Mutating a minibinder against an Fe2OG dioxygenase domain-containing protein

The target is an Fe2OG dioxygenase domain-containing protein, represented by this sequence: MSAALPRKIFPPLFNRYEGGEAFGYHVDNAVRGISGTAERVRTDLSATLFFSEPDSYDGGVLGIDDTYGPRAVKLPAGHMVLYPGTSLHKVNPVTRGARVSSFFWMQSLVREDSQRALLLDMDVAIQRLNQDAAGHPSIVQLTGIYHNLLRRWVDV

The starting minibinder is: RELRVRIRARREGDKYVADLEMEVDGKKTTRKIASDDLEEAAEQLLLFLARLVSKYIVVITISFDN

Modelled complex:
Amino acid sequence: MSAALPRKIFPPLFNRYEGGEAFGYHVDNAVRGISGTAERVRTDLSATLFFSEPDSYDGGVLGIDDTYGPRAVKLPAGHMVLYPGTSLHKVNPVTRGARVSSFFWMQSLVREDSQRALLLDMDVAIQRLNQDAAGHPSIVQLTGIYHNLLRRWVDV
Amino acid sequence: RELRVRIRARREGDKYVADLEMEVDGKKTTRKIASDDLEEAAEQLLLFLARLVSKYIVVITISFDN
Repeated sequence: MSAALPRKIFPPLFNRYEGGEAFGYHVDNAVRGISGTAERVRTDLSATLFFSEPDSYDGGVLGIDDTYGPRAVKLPAGHMVLYPGTSLHKVNPVTRGARVSSFFWMQSLVREDSQRALLLDMDVAIQRLNQDAAGHPSIVQLTGIYHNLLRRWVDV
Repeated sequence: RELRVRIRARREGDKYVADLEMEVDGKKTTRKIASDDLEEAAEQLLLFLARLVSKYIVVITISFDN
């Protein structure tokens, strides 16, 4: 029953940076309560949806510090970036124009980042095998192993 | 590193379908998510995207076919 698997999305919030406004390096709160409900959401994933075109403002770069060093993100309007909720991140000062964005969090079914990475690698490998050798008996076996690992690791 | 994911959403009869296209190491990879329940389709999509975030900063564009 797929509808019984909980996956939570914190309702999107909106922000506008202008006039030198910034947000220094931080990690978001690990859990956020949804106003007006008893529900709480782990902030496993962070999302930012951009509403301002990058050439309409100066600065306002989203800096994300990941395992392989800092990343600079400044996307066209209508684009969204997803990154780990565990990441240090910042918004550089907006020195011209305005940076309008929406941001929200999502709780992942598989809590551990390393487990999600293993599941992704296996999923990609199975899909590639299916593309290269449709009907191979290992596809069924590997798909079964994949789902049994997923079954072990989901945190609903 | 960044991974760009293009999502084309559409309806096929009573089904909600999302076609995902992404490029890994210069090679295009596709994925299809379909459900007769919009909330289930969205949940399946987000489940998949959450796994991508384990290795990538994911950049998403969405378009609707109607």

All structures and effects on binding described here come from computational prediction, and none is measured in a laboratory.

Q: Step 1 makes the binder mutations E43->D, L46->N and L47->F in the helix, and Y56->L in the fourth strand. How does the variant compare with the start?

A: Computed binding goes down sharply, so the starting design stays the current lead. Originally, binder E43 and L46 rest against target R7, L46 also meets target M106, and L47 meets target L109, while Y56 only grazes the target. The variant cannot be placed on the target with confidence. A polar asparagine may suit the methionine contact poorly, but no single mutation can be blamed.

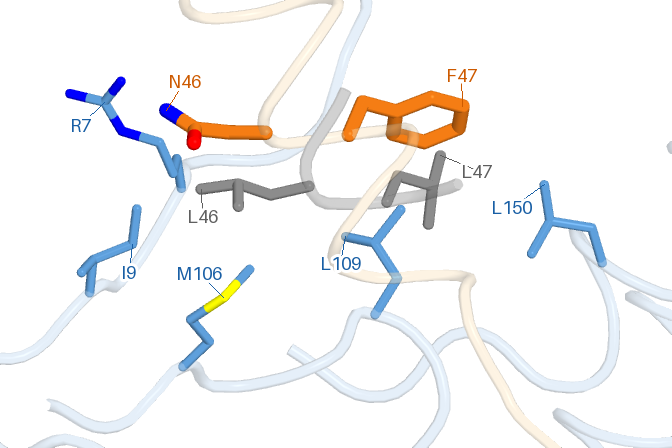
L46->N and L47->F near target R7, M106 and L109, with old side chains in gray, new ones in orange and target residues in blue. These views use one predicted model apiece and draw its polar contacts as dashes; the text follows the consensus of the predictions, so the two can differ.

Q: Step 2 combines R31->N in the binder's third strand, A42->N and L52->F in its helix, and V58->A in its fourth strand. What follows?

A: The calculation strongly disfavors the set, and it is dropped. In the current lead, binder R31 forms a salt bridge with target D123, L52 lies against target L120, and V58 shares a backbone hydrogen bond with target L82. Binder A42 has no consistent partner. No reliable bound structure emerges for the variant, so the missing charge and the resized hydrophobic side chains are only possible causes.

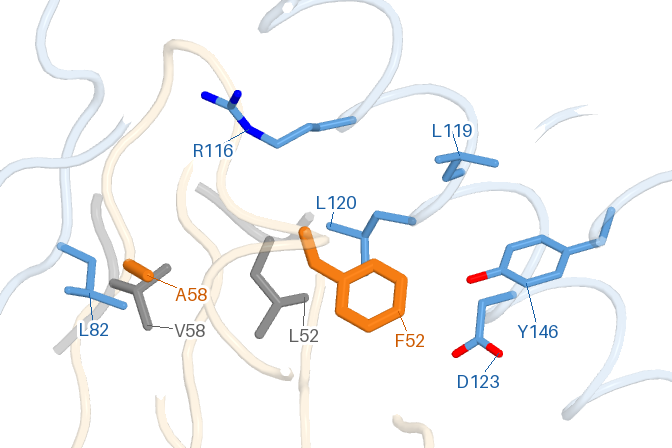
V58->A and L52->F, with target residues including L82, L120 and D123.

Q: What does L46->A, in the binder's helix, do on its own in step 3?

A: It gives a poorer predicted binder, and leucine stays. The leucine reaches target R7 and M106, whereas alanine only brushes M106. A backbone hydrogen bond appears from binder V24 to target R128, but does not make up the difference. This spot probably needs a nonpolar side chain long enough to reach the target.

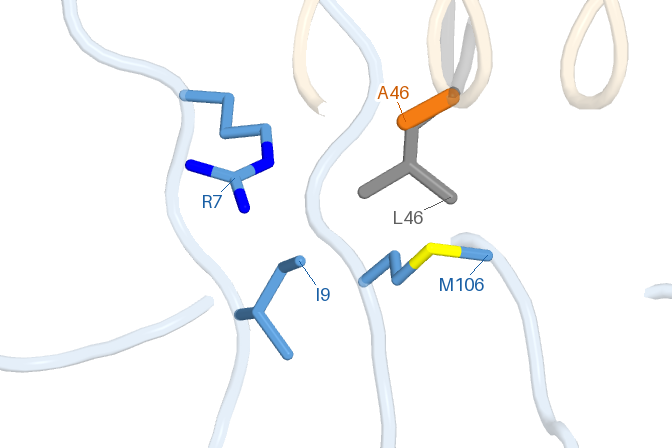
L46->A beside target R7, I9 and M106.

Q: Step 4 puts A50->K and V53->I in the binder's helix, and R31->H and Y56->E in its strands. How does it fare?

A: The predicted loss is large, and none of the mutations is kept. Binder A50 and V53 normally sit against target L45, with V53 also touching target L82, Y83 and P84. A long, charged lysine may fit badly on this nonpolar surface, and histidine is unlikely to preserve the salt bridge to target D123. Both ideas are inferences, as the variant's position is uncertain and the mutations come together.

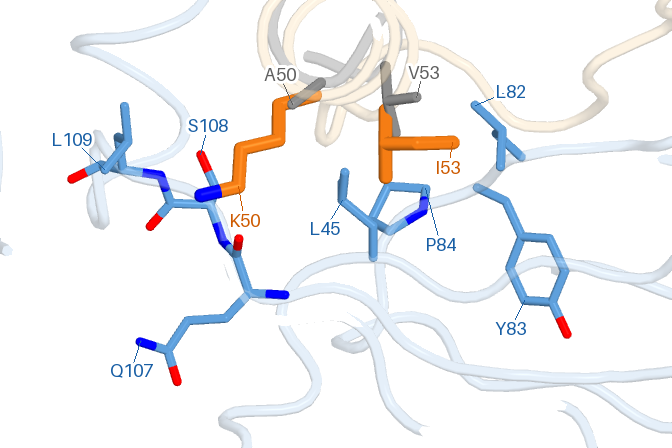
V53->I and A50->K laid onto the earlier design's pose, near target L45, L82, Y83 and P84.

Q: Step 5 makes V59->W in the binder's fourth strand. What happens to computed binding?

A: It goes down a long way, so valine is retained. Binder V59 contacts target L75, and its neighbors V58 and I60 pair through their backbones with a target strand. With tryptophan, the prediction finds no dependable arrangement of the complex. The bulky ring system may leave too little room for the strands to pair.

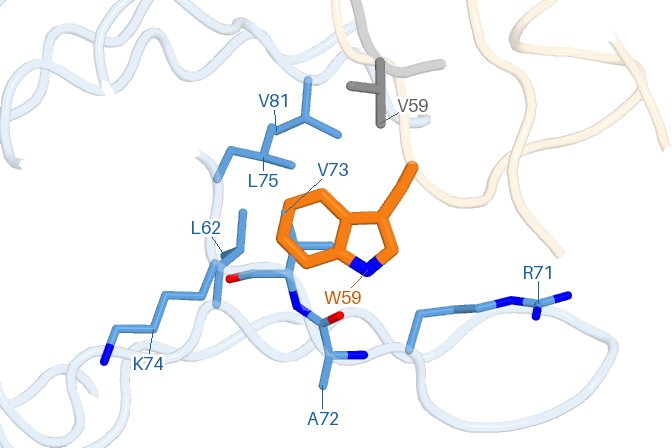
V59->W laid onto the earlier design's pose, among target residues including V73, L75 and V81.

Q: What is the effect of V53->S, in the binder's helix, in step 6?

A: The mutation is expected to hurt and is set aside. Valine nestles among target L45, L82, Y83 and P84, while the serine variant has no trustworthy placement. Serine is both smaller and more polar, and either property could be a drawback in this hydrophobic patch.

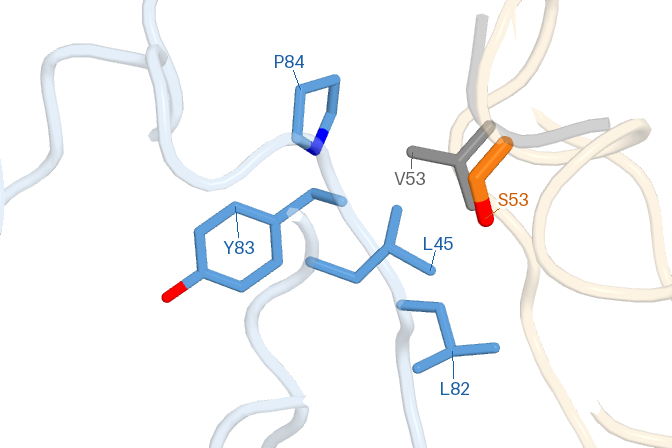
V53->S with target L45, L82, Y83 and P84.

Q: Step 7 tries V53->A at the same binder position. How does alanine compare with valine?

A: Alanine is also disfavored by the calculation, and the start remains the current lead. Of the valine's target partners, it keeps only L82. Binder L49 loses its own contact with that leucine, although binder E39 picks up target A4. Since a small nonpolar residue falls short just as a small polar one does, filling the patch seems to matter.

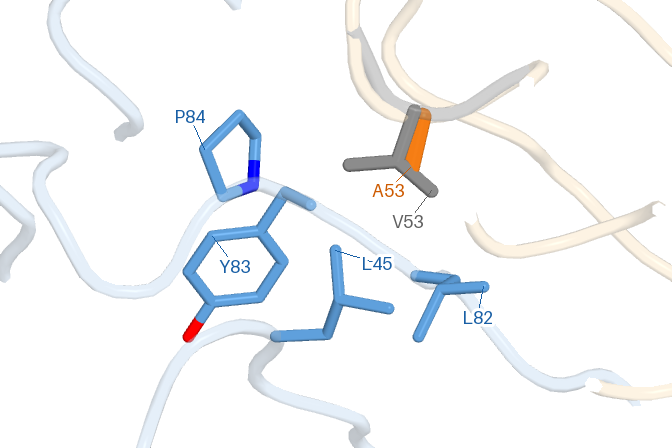
V53->A with target L45, L82, Y83 and P84.

Q: Step 8 makes R51->L in the binder's helix. What is the result?

A: Computed binding goes up, and this variant becomes the current lead. Arginine lies along target R116 and L119 and donates a hydrogen bond to target Y146. Leucine gives up that bond, keeps the other contacts and adds target L120. A hydrophobic side chain plausibly suits these leucines better, and removing a positive charge beside target R116 may also contribute.

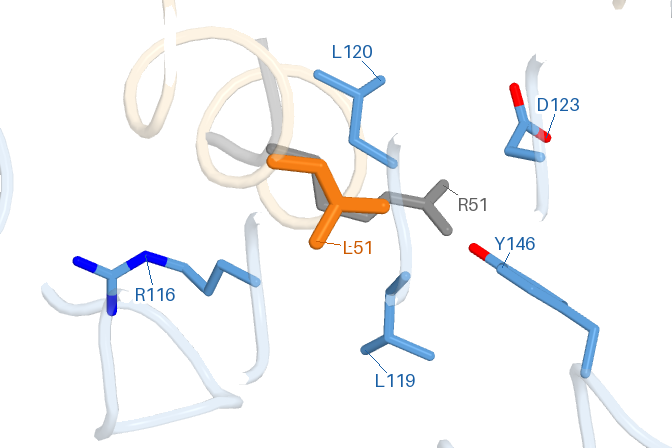
R51->L near target R116, L119, L120 and Y146.

Q: With L51 in place, step 9 adds L47->H one helical turn away. How does the binder respond?

A: It becomes a better predicted binder, so H47 joins L51 in the current lead. Just before this mutation, binder L47 rests on target L150. Histidine keeps that contact, reaches target L109 and forms a hydrogen bond with target Y146, the partner given up in step 8. Its ring can lie against leucines while offering a nitrogen to the tyrosine hydroxyl, which may explain the gain.

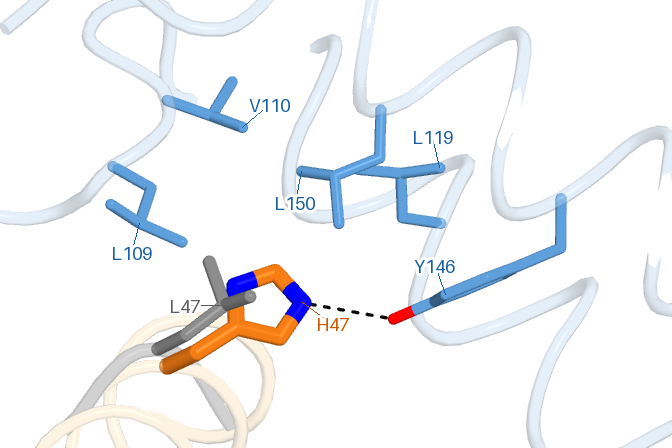
L47->H near target L109, Y146 and L150.

Q: Step 10 shortens an acidic side chain in the binder's helix with E39->D. What comes of it?

A: Predicted binding is essentially unchanged, and the mutation is not adopted. Glutamate has no lasting contact with the target, and aspartate only skims target P6. Keeping the same charge at the fringe of the interface probably alters little.

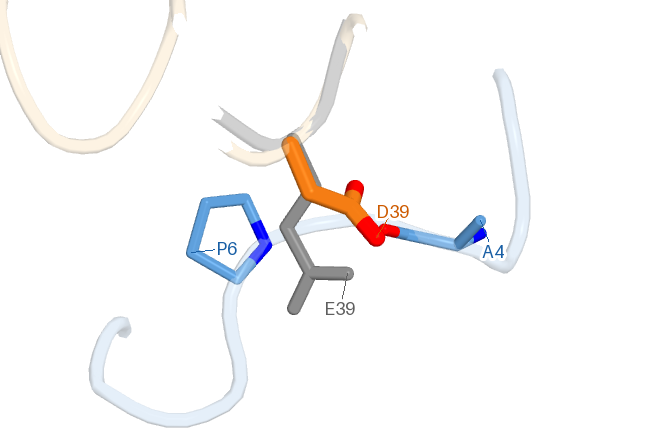
E39->D near target A4 and P6.

Q: Step 11 brings L52->A, S54->H and K55->L into the binder's helix, with T61->I in the fourth strand. What does the calculation say?

A: It predicts a large loss, and the current lead stands. Binder A52 hardly reaches target L120, where leucine sat snugly. H54 touches target R116, A117 and L120 but lacks the serine's hydrogen bond to the A117 backbone. L55 loses the lysine's contacts with target A117 and L120 and its salt bridge to target D121. Position 61 still meets target H79, and binder F48 gains target D123. The lost helix interactions are the likely cause, though this step cannot separate them.

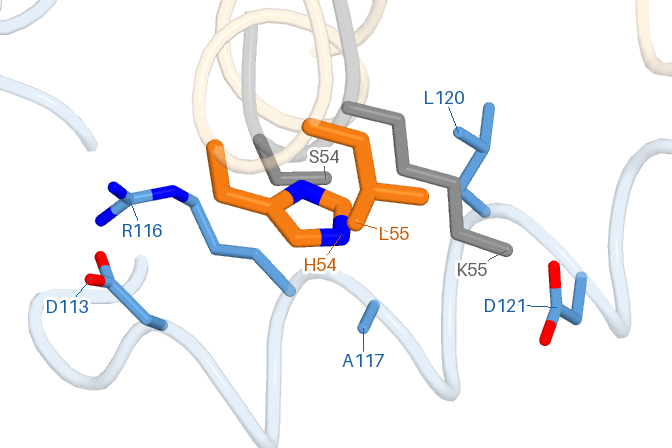
S54->H and K55->L near target R116, A117, L120 and D121.

Q: How does Q44->M, in the binder's helix, fare in step 12?

A: Computed binding stays about level, so the current lead keeps its glutamine. Neither side chain makes a sustained contact with the target, so the more hydrophobic methionine apparently has nothing there to engage.

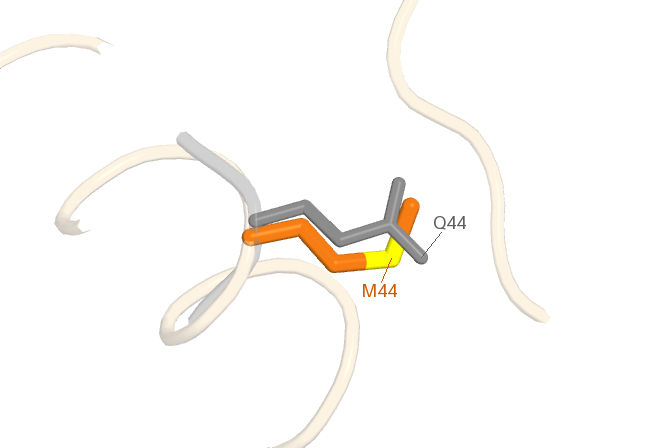
Q44->M, with no target residue close enough to be drawn.

Q: Step 13 returns to binder position 51 with L51->F. What does an aromatic ring do here?

A: It is expected to hurt, and L51 stays. Phenylalanine retains target R116, L119 and L120 and adds V110, while binder E43 gains target P6. However, binder H47 loses its hydrogen bond to target Y146. The larger ring may disturb the neighboring histidine, a reminder that extra contacts need not improve a design.

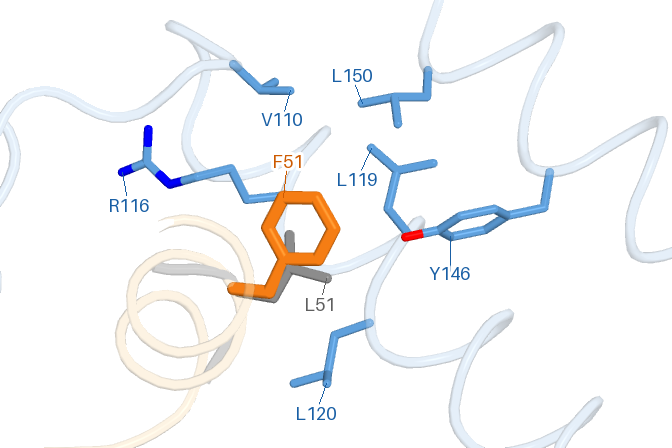
L51->F among target V110, R116, L119, L120 and Y146.

Q: Step 14 makes the binder helix mutation S54->H alone. What is the outcome?

A: Computed binding goes down, and serine is kept. Histidine touches target D113 and A117, but gives up the serine's contact with target R116 and its hydrogen bond to the A117 backbone. Binder K55 also slips off A117. A small hydroxyl side chain seems suited to this close approach. The loss is milder than in step 11, suggesting that the other mutations there added to it.

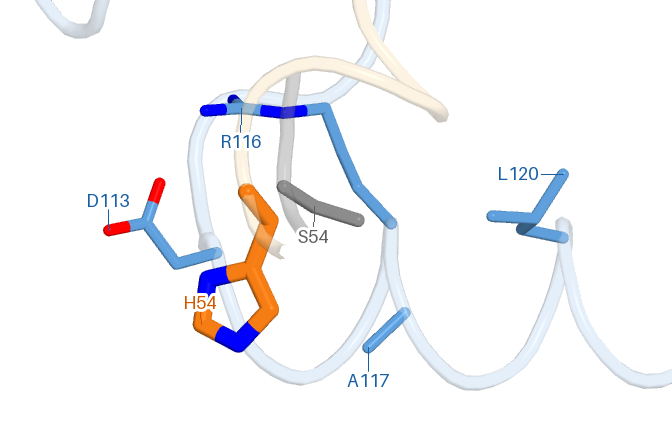
S54->H near target D113, R116, A117 and L120.

Q: Step 15 combines R1->G at the binder's N terminus, V24->A in the second strand, Q44->M in the helix and I60->L in the fourth strand. How does the set do?

A: It is favored by the calculation, and all four mutations enter the current lead. Binder R1 forms a salt bridge with target D66 but also lies against the like-charged target R71, while glycine merely grazes target Y68. Positions 24 and 44 have no regular target partner before or after. Like isoleucine, L60 contacts target M80 and L82 and shares a backbone hydrogen bond with M80. Relief of charge repulsion or a better leucine fit could contribute, but the contacts do not settle the cause, and Q44->M was neutral alone.

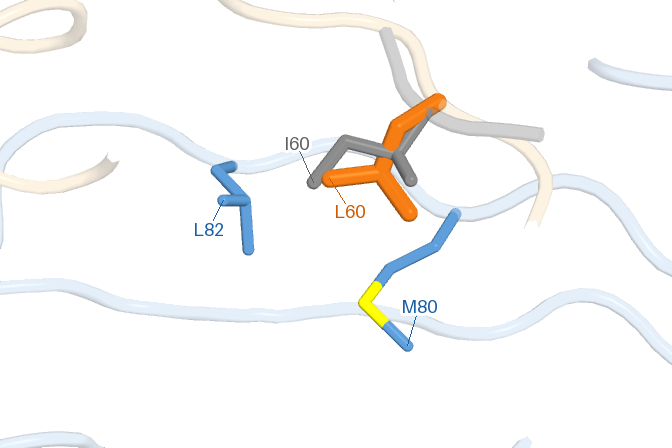
I60->L beside target M80 and L82.

Q: Step 16 places an acid in the binder's helix with S54->D. What follows?

A: The variant is a poorer predicted binder and is discarded. In the current lead, S54 touches target R116 and A117, hydrogen bonds to the A117 backbone, and uses its own backbone to bond with target Y68. Aspartate keeps only R116, with which it forms a salt bridge. Meanwhile, binder K55 loses target A117 and its salt bridge to target D121. As with histidine, replacing serine appears to unsettle the neighboring lysine, and the new charge pair does not compensate.

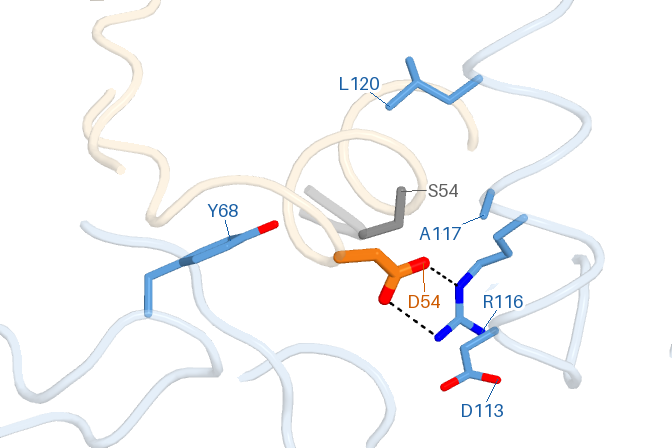
S54->D near target Y68, R116 and A117.

Q: What does L60->Y, in the binder's fourth strand, bring in step 17?

A: It brings a predicted loss, so leucine remains. Tyrosine preserves the backbone hydrogen bond with target M80 and still lies against target M80 and L82, so the contacts do not explain the result. Its bulk or its hydroxyl may suit this nonpolar surface less well than leucine or isoleucine does.

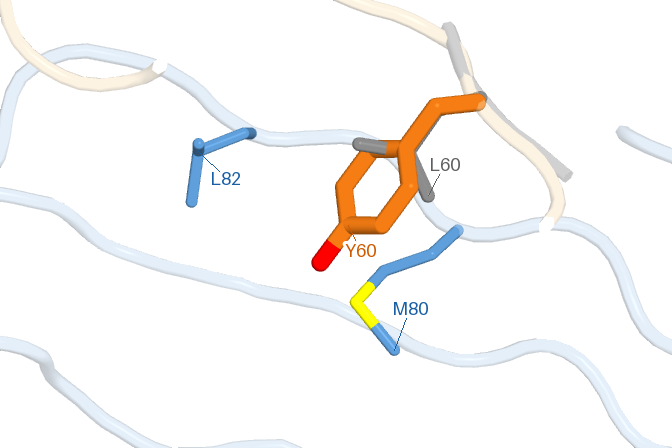
L60->Y beside target M80 and L82.

The best design overall comes from step 15 and carries R1->G, V24->A, Q44->M, L47->H, R51->L and I60->L. It is a far better predicted binder than the start, with a confidently modelled interface. Its sequence is: GELRVRIRARREGDKYVADLEMEADGKKTTRKIASDDLEEAAEMLLHFLALLVSKYIVVLTISFDN

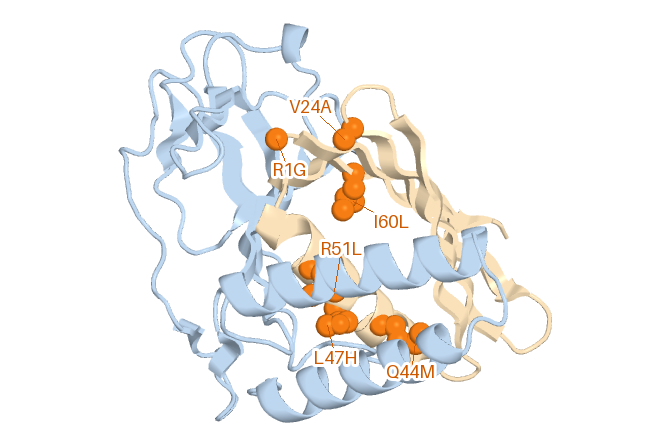
The whole final complex, with the target in pale blue, the binder in pale orange and the side chains that differ from the start as orange spheres.

Against this target, the predictions favor a helix with a largely hydrophobic face, next to a strand that pairs with the target's backbone. On the helix, they prefer leucine at binder position 46 for target M106, valine at 53 for the patch of target L45, L82, Y83 and P84, and leucine at 51 for target L119 and L120. Binder L49, A50 and L52 complete that face, though none is tested alone. On the strand, binder V58 and L60 make backbone hydrogen bonds with target L82 and M80, and aliphatic side chains at 59 and 60 do better than the aromatic ones tried.

Polar residues are favored where they have a specific partner: binder H47 for target Y146, and the small S54 for the backbone of target A117. The best model also keeps salt bridges from binder R31 to target D123 and from binder K55 to target D121, although their separate value is untested. The predictions argue against shrinking binder positions 46 or 53, replacing S54 with a larger or charged residue, and putting bulky aromatic rings at 51, 59 or 60.